How does a small protein grip a surface where acidic side chains and exposed loop backbone surround just a few greasy residues? Every polar group it buries gives up water and needs a new partner. That is the problem this site on a DUF177 domain-containing protein poses for a 71-residue helical minibinder. All structures and effects on binding here are computed predictions, not measurements.

The target: MSKYKIKFRGLKEGRYNYKFEIGDMFFENYPESEIKKAEISASVEMIINKDLLTFQISLKGTAELQCDRCLDFFDYPIDYQAVLYADFGDENSDLSDADNKITISNKASDIILDKHFYDYLHLSLPYQKIHPDDENGETTCNTKMIEKIEEYSSFEELKNTDPRWDKLKSLYN

The starting binder: NRLLAELDHVLRRFGFGPNIRKVLRKIAKDNEEEIERIFSELLENGDSPSYIKAKKALYKLIKRVIEEEEQ

The predicted pose of the binder on its target:
């Protein structure tokens, strides 16, 4: 049973605040995630206005990522904000999810935020995950690891005219 | 090995850097079976979850090989 839910049944119009902690246990349900260790605080303001729920979500903390340059792990700062709109209906149409809007069953009493938190966290990640530079513009990567990788990468290769490439190319077009 | 000869191109299309690709090719002869296991799902499916899984396993292999040679 999810810990990441908000019960809205029986509440009047107004603003309601919730806090959740997203840690290592959260990601055990998502083995494909780049994140395995995290310390993230989720602050959610639910705004009830007639038949519309608005969720203002703030995710702040750190996630451990693996560096694409030196291969060591580092803590990446998370600071991400999102808005989720929910209205009520008897069915979820294909169009209702296209613009950060969802439709909740009229019989529902709560909303599960697990997948929404997961999606927002991964949207917040950089395309390349590299240790930040320090204040002087110097790398904070493990320089010994970089040097070892450079030593291996000096290897000369077979390449570029292999006819089997066309077969693999069709898999990735 | 045919699969290994084509991995550099595939890895480039998925955004692996040139140094990582070169390291993979250097260690491939001694780690062929493991590399084939790592990339079998990616080559079959070609989706984002398969890419992330292969990336994690590849980085783990490279780091292990490099650290063992420190001995």
């Amino acid at each position: 049973m999810s810990k990441y839910k908000i019960k809205f049944r029986g509440l009047k119009e107004g603003r309601y605040n919730y806090k959740f902690e997203i840690g290592d246990m959260f990601f055990e349900n998502y083995p494909e995630s780049e994140i395995k260790k995290a310390e993230i605080s989720a602050s959610v303001e639910m705004i009830i206005n007639k038949d519309l729920l608005t969720f203002q979500i703030s995710l702040k903390g750190t996630a451990e990522l693996q560096c694409d340059r030196c291969l060591d792990f580092f803590d990446y700062p998370i600071d991400y904000q999102a808005v989720l709109y929910a209205d009520f209906g008897d069915e979820n149409s294909d169009l209702s999810d296209a613009d950060n809007k969802i439709t909740i069953s009229n019989k529902a009493s709560d909303i599960i935020l697990d997948k929404h938190f997961y999606d927002y966290l991964h949207l917040s990640l950089p395309y390349q995950k590299i240790h930040p530079d320090d204040e002087n513009g110097e790398t904070t990567c493990n320089t010994k690891m970089i040097e070892k990788i450079e030593e291996y990468s000096s290897f000369e290769e077979l390449k570029n005219t292999d006819p089997r490439w066309d077969k693999l190319k069709s898999l990735y077009n | 090995n045919r699969l290994l000869a084509e991995l550099d191109h595939v890895l480039r299309r998925f955004g692996f850097g040139p140094n990582i690709r070169k390291v993979l090719r250097k260690i491939a002869k001694d780690n062929e079976e493991e590399i084939e296991r790592i990339f079998s799902e990616l080559l079959e499916n070609g989706d984002s979850p398969s890419y992330i899984k292969a990336k994690k396993a590849l980085y783990k292999l490279i780091k292990r090989v490099i650290e063992e040679e420190e001995q």

Each mutant is made from, and compared with, the best design so far, called the template. Replacements are always in the binder.

The first mutant is K55E/K63Y/E67D. K55 forms salt bridges with the target's E34 and D68, K63 pairs with its D72, and E67 grazes its M145. The combination tends to worsen predicted binding greatly, and no reliable complex emerges. Placing glutamate beside two acids is a plausible cause, though it is not tested alone.

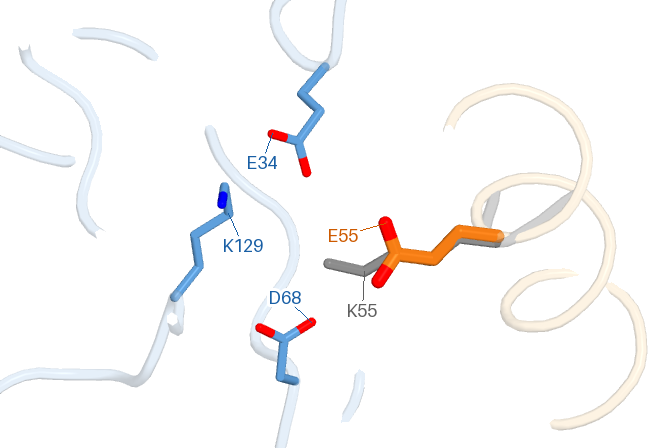
K55E near target E34, D68 and K129, with the old side chain gray, the new one orange and target residues blue. Throughout, dashed lines are the polar contacts of just the one model drawn; the text follows the consensus of the predictions, so the two can differ.

In G17A/K26R, G17 has no steady partner, while K26 lies against target Y152 and F155. This mutant is a stronger predicted binder and becomes the template. The binder shifts, R26 hydrogen-bonds to the backbone of target Y152, and binder K29 pairs with target E156. A17 only brushes the target but may stiffen its own loop.

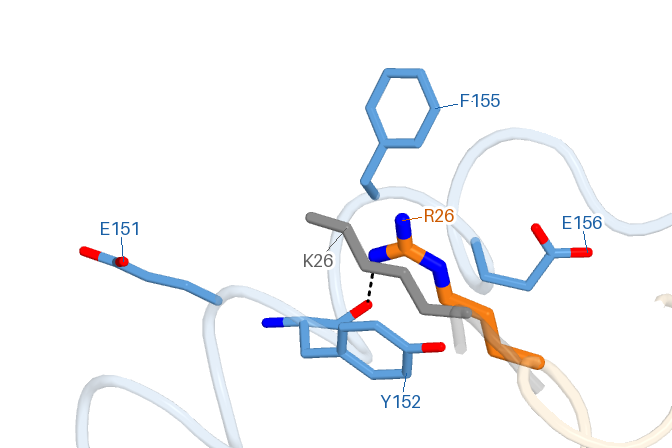
K26R beside target Y152, F155 and E156.

V23A/Y59I/I62V shrinks three side chains. V23 touches target I149 and Y152, Y59 rests on target Q66, D68 and L71 with a hydrogen bond to D68, and I62 also meets L71. The replacements enhance predicted affinity and are kept. I59 and V62 still touch L71, while the backbones of A23 and A17 bond to target S153 and D68, respectively. Less bulk may let the binder settle into this shifted position.

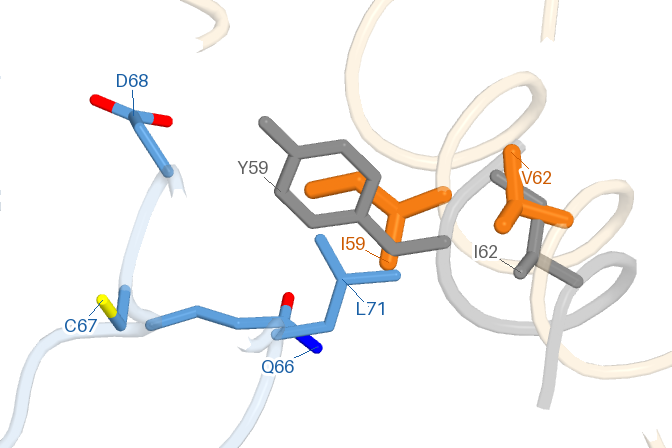
Y59I/I62V beside target Q66, D68 and L71.

Next comes F14L/I20V/K22R. F14 skims target D68 and Y127, I20 nestles among target R69, L71 and I149, and K22 meets target S153. Modelled binding is essentially unchanged, so the template stays. V20 and R22 keep the same partners, as suits conservative replacements.

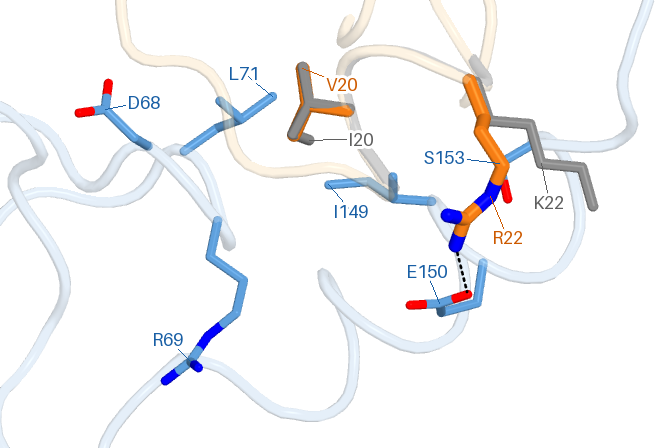
I20V/K22R near target R69, L71, I149 and S153.

In F16K/K56L/E69W, F16 grazes target D68 and Q128, K56 bonds to the target backbone at P31 and S33, and E69 leans on target Y152. Expected affinity falls sharply. With no dependable placement of the binder, the contacts cannot say which replacement is responsible.

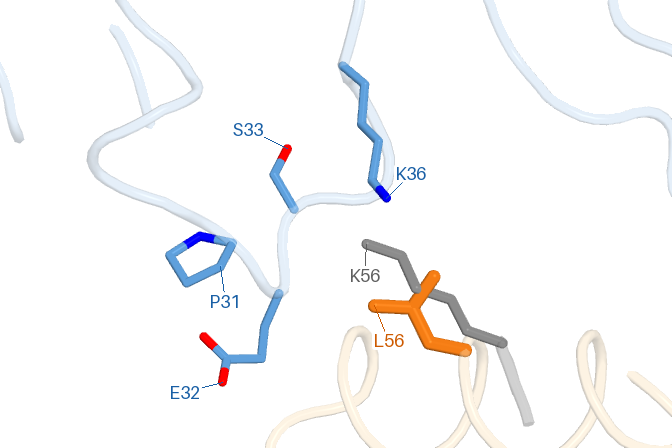
K56L near target P31, S33 and K36.

Consider A17R/R26H/V65A. A17 sits against target D68 and R69, R26 lies along target Y152, F155 and E156, and V65 also touches Y152. Predicted binding is far worse, with no convincing complex. Arginine may crowd the loop contact, or histidine may lack the reach of R26.

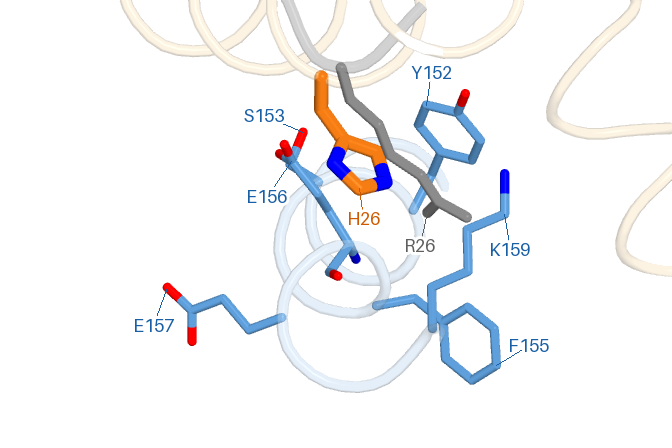
R26H near target Y152, F155 and E156.

G15D/A17E/D30S alters two loop residues whose backbones bond to target Q128 and D68, plus one at the fringe of target Y152. The mutant is a much weaker predicted binder, with no settled position. Two new acids near the target's D68 probably repel it.

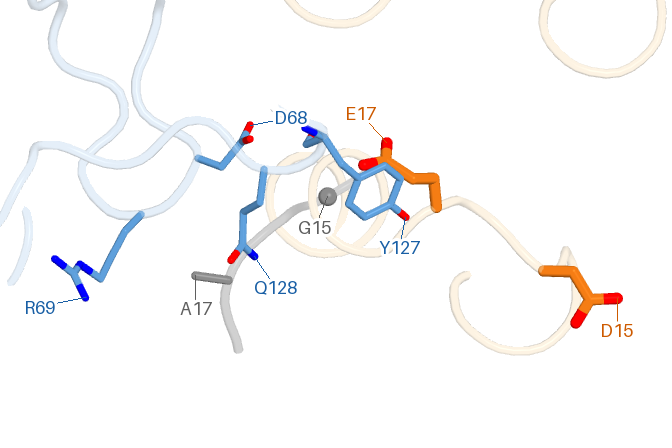
G15D/A17E near target D68, R69 and Q128.

In K22R/I59F/E70D, K22 touches target S153, I59 covers target Q66 and L71, and E70 pairs with target K148. The set is about neutral for computed affinity and is not kept. F59 spreads onto target C67 and D68, R22 pairs with target E150, and D70 retains the salt bridge. Losses elsewhere, including binder K29's salt bridge, may offset the gains.

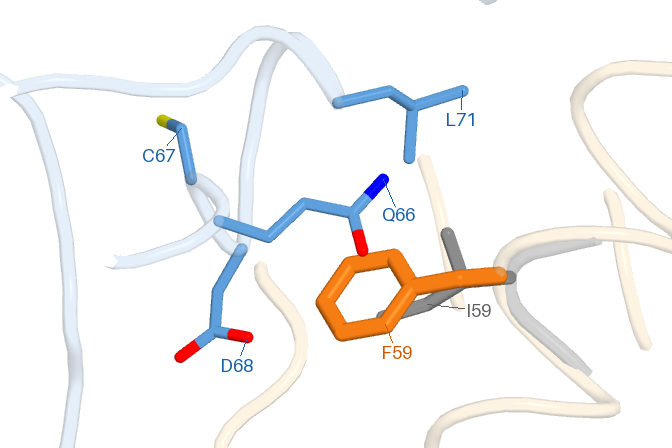
I59F beside target Q66, C67, D68 and L71.

F16E/K56N/E70F replaces the phenylalanine near target D68, the lysine bonded to target P31 and S33, and the partner of target K148. It greatly weakens predicted binding, leaving no trustworthy complex. An extra acid near D68 and the loss of the K148 salt bridge are both suspects.

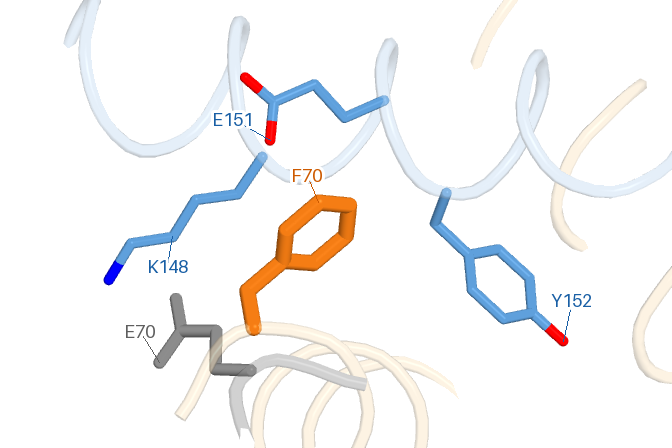
E70F near target K148, E151 and Y152.

F16M/A17G/K55R changes three neighbours of target D68: F16 brushes it, A17 bonds to its backbone, and K55 pairs with it and target E34. Expected affinity drops steeply, and the binder's position is uncertain. Charge is conserved, so side-chain shape or loop flexibility probably matters.

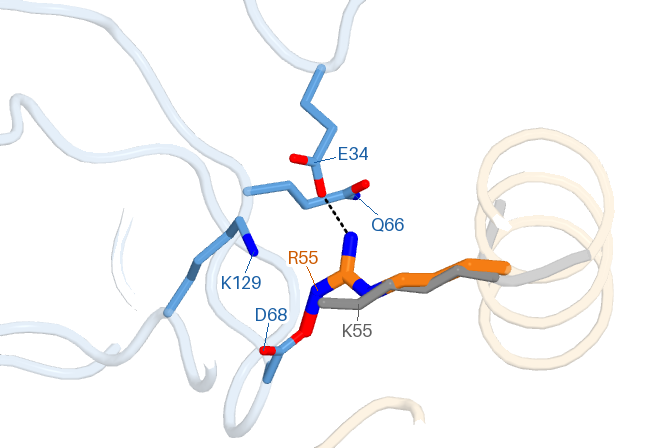
K55R near target E34, D68 and K129.

Take A17G/I59S/V62L, where A17 rests on target R69, and I59 and V62 share target L71. This tends to worsen modelled binding. G17 keeps the backbone bond but loses R69, S59 bonds to target Q66 but leaves L71, and L62 stays on L71. The new hydrogen bond may not repay the lost nonpolar contact.

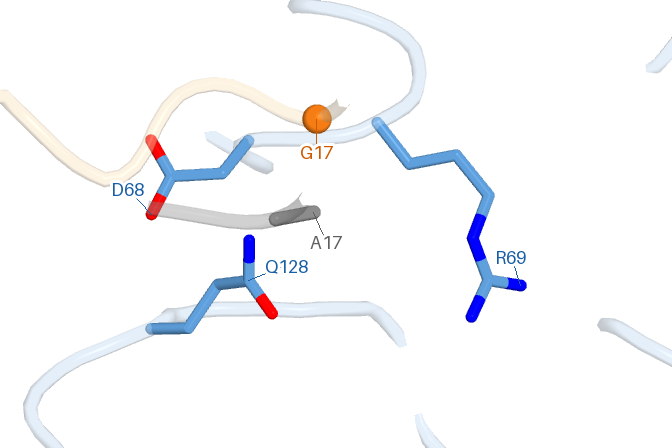
A17G beside target D68, R69 and Q128.

In K53R/K56N/V65A, K53 has no regular partner, K56 bonds to target P31 and S33, and V65 meets target Y152. The mutant is predicted to bind more strongly and becomes the template. R53 reaches target E32, A65 keeps Y152, and binder I52 and I66 gain target S33 and M145, respectively. N56 gives up the lysine's hydrogen bonds, so improved packing may outweigh them.

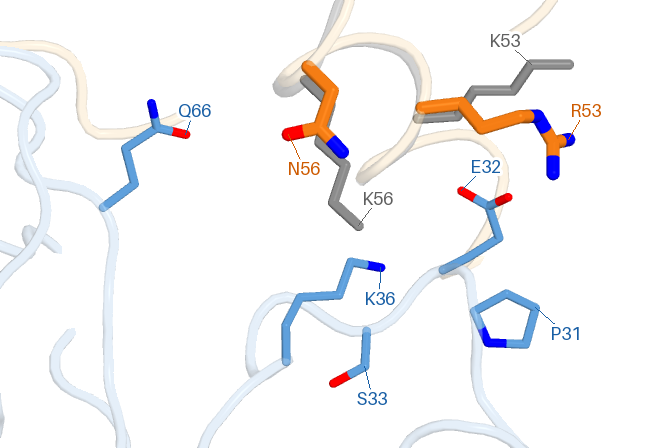
K53R/K56N near target P31, E32, S33 and Q66.

R26E/K29Y replaces the arginine along target Y152, F155 and E156, and the lysine paired with E156. The pair reduces predicted affinity. E26 moves to target S153, and Y29 finds target D162, R164 and W165. Those contacts apparently cannot make up for losing positive charge beside an acidic helix.

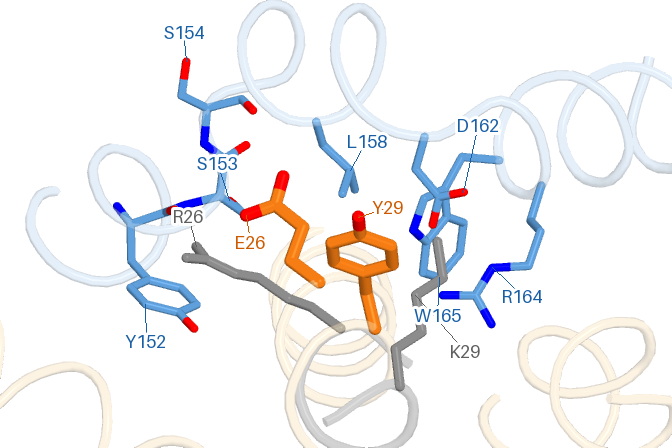
R26E/K29Y near target Y152, S153, D162, R164 and W165.

In I20D/I59F, I20 sits among target R69, L71 and I149, with I59 on target Q66 and L71. The change severely weakens computed binding and yields no reliable complex. Since F59 was tolerated earlier, the likelier cause is a charge forced against leucine and isoleucine.

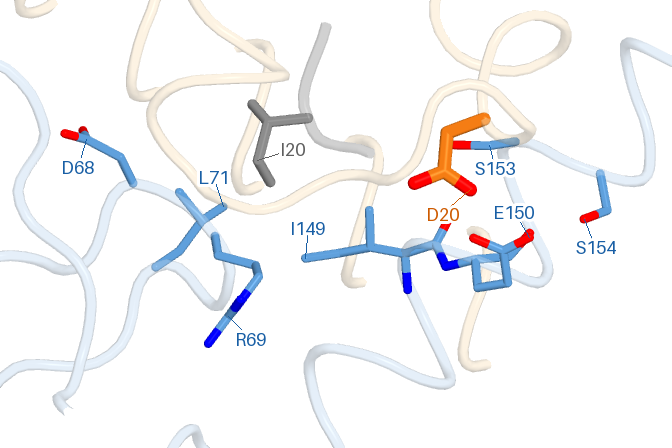
I20D near target R69, L71 and I149.

For G15R/N19L/K55N, G15 bonds to target Q128, N19 to target R69 and S153, and K55 pairs with target E34 and D68. The expected loss in affinity is large. R15 adds a bond to target Y127 and L19 lies on target I146, I149 and E150, but N19's hydrogen bonds vanish and N55 finds no steady partner. The lost polar links probably count for more than the added contacts.

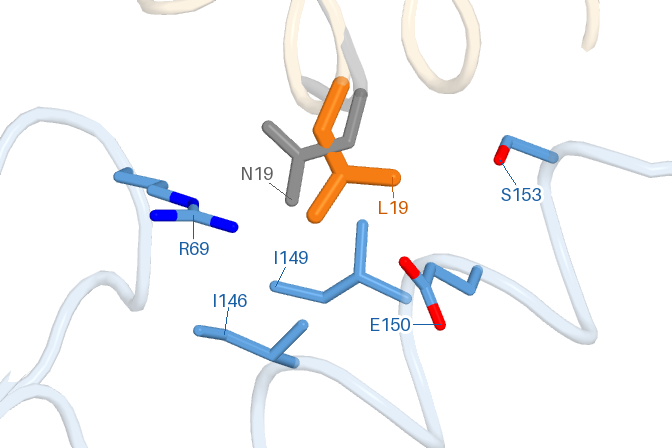
N19L near target R69, I146, I149 and E150.

Now consider I52G/K63L. I52 lies across target E32, S33 and E34, and K63 touches target L71. Predicted binding hardly moves, and the template stays. G52 only grazes E32, suggesting that this packing is dispensable, while L63 takes over the contact with L71.

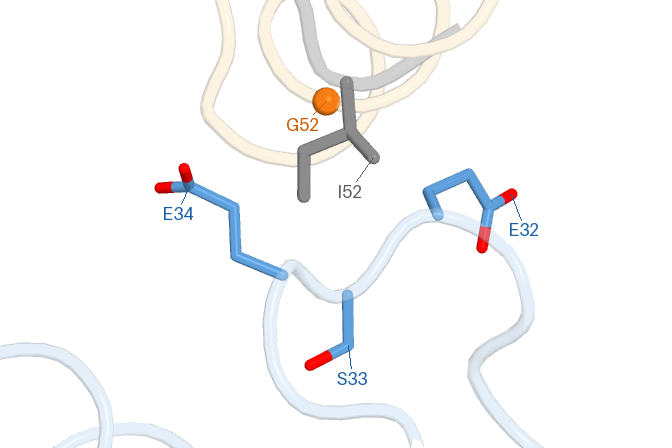
I52G beside target E32, S33 and E34.

In F14K/G15N/I20E, F14 skims target D68, G15 bonds to target Q128, and I20 contacts target R69, L71 and I149. The mutant is a far weaker modelled binder with no clear placement. An acid at position 20 is again suspect, as is losing the loop glycine.

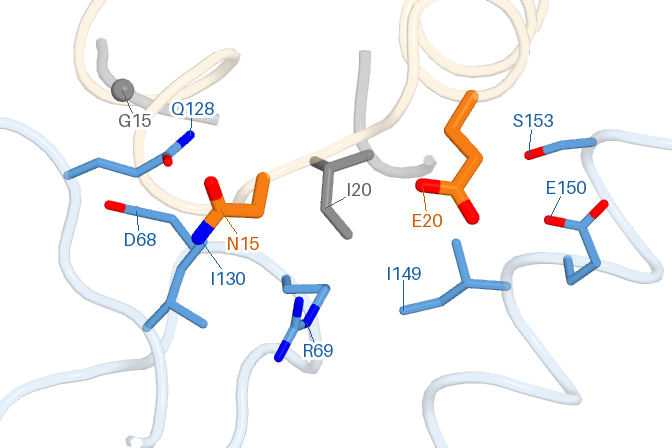
G15N/I20E near target R69, Q128 and I149.

I27A/K63L changes residues resting on target Y152 and L71, respectively. The replacements are roughly neutral for predicted affinity and are not kept. Both new residues hold those partners, and A27 adds a backbone hydrogen bond to Y152, perhaps balancing contacts lost elsewhere.

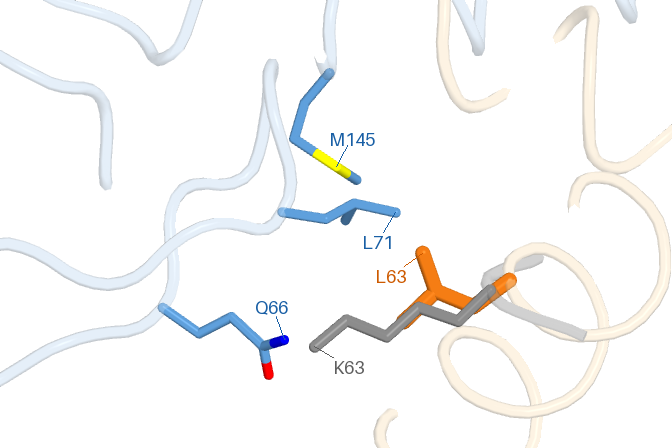
K63L near target Q66, L71 and M145.

The best design carries G17A/V23A/K26R/K53R/K56N/Y59I/I62V/V65A and is predicted to bind far better than the start.

Its sequence: NRLLAELDHVLRRFGFAPNIRKALRRIAKDNEEEIERIFSELLENGDSPSYIRAKNALIKLVKRAIEEEEQ

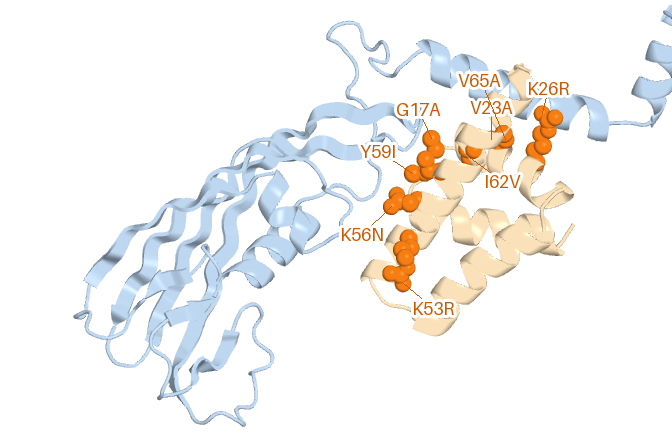
The final complex, with the target pale blue, the binder pale orange and side chains that differ from the start as orange spheres.

The predictions favor a nonpolar centre over target L71 and I149: isoleucine or valine at binder position 20, isoleucine or phenylalanine at 59, and valine at 62. Alanines at 23 and 65 suit target Y152. Around this centre, they favor binder K55 by target E34 and D68, R26 and K29 along the target's acidic helix, and an acid at 70 for target K148. Binder G15, A17 and N19 supply hydrogen bonds to the target's loops, and every mutant that replaces F16 fares badly despite its light contact.

Positions 14, 22, 27, 52 and 63 appear more forgiving. Because the replacements come in groups, each preference is an inference. The predictions argue most against acids at 20, 26, 55 or in the 15–17 loop, bulky replacements for G15 or A17, and a small polar residue at 59.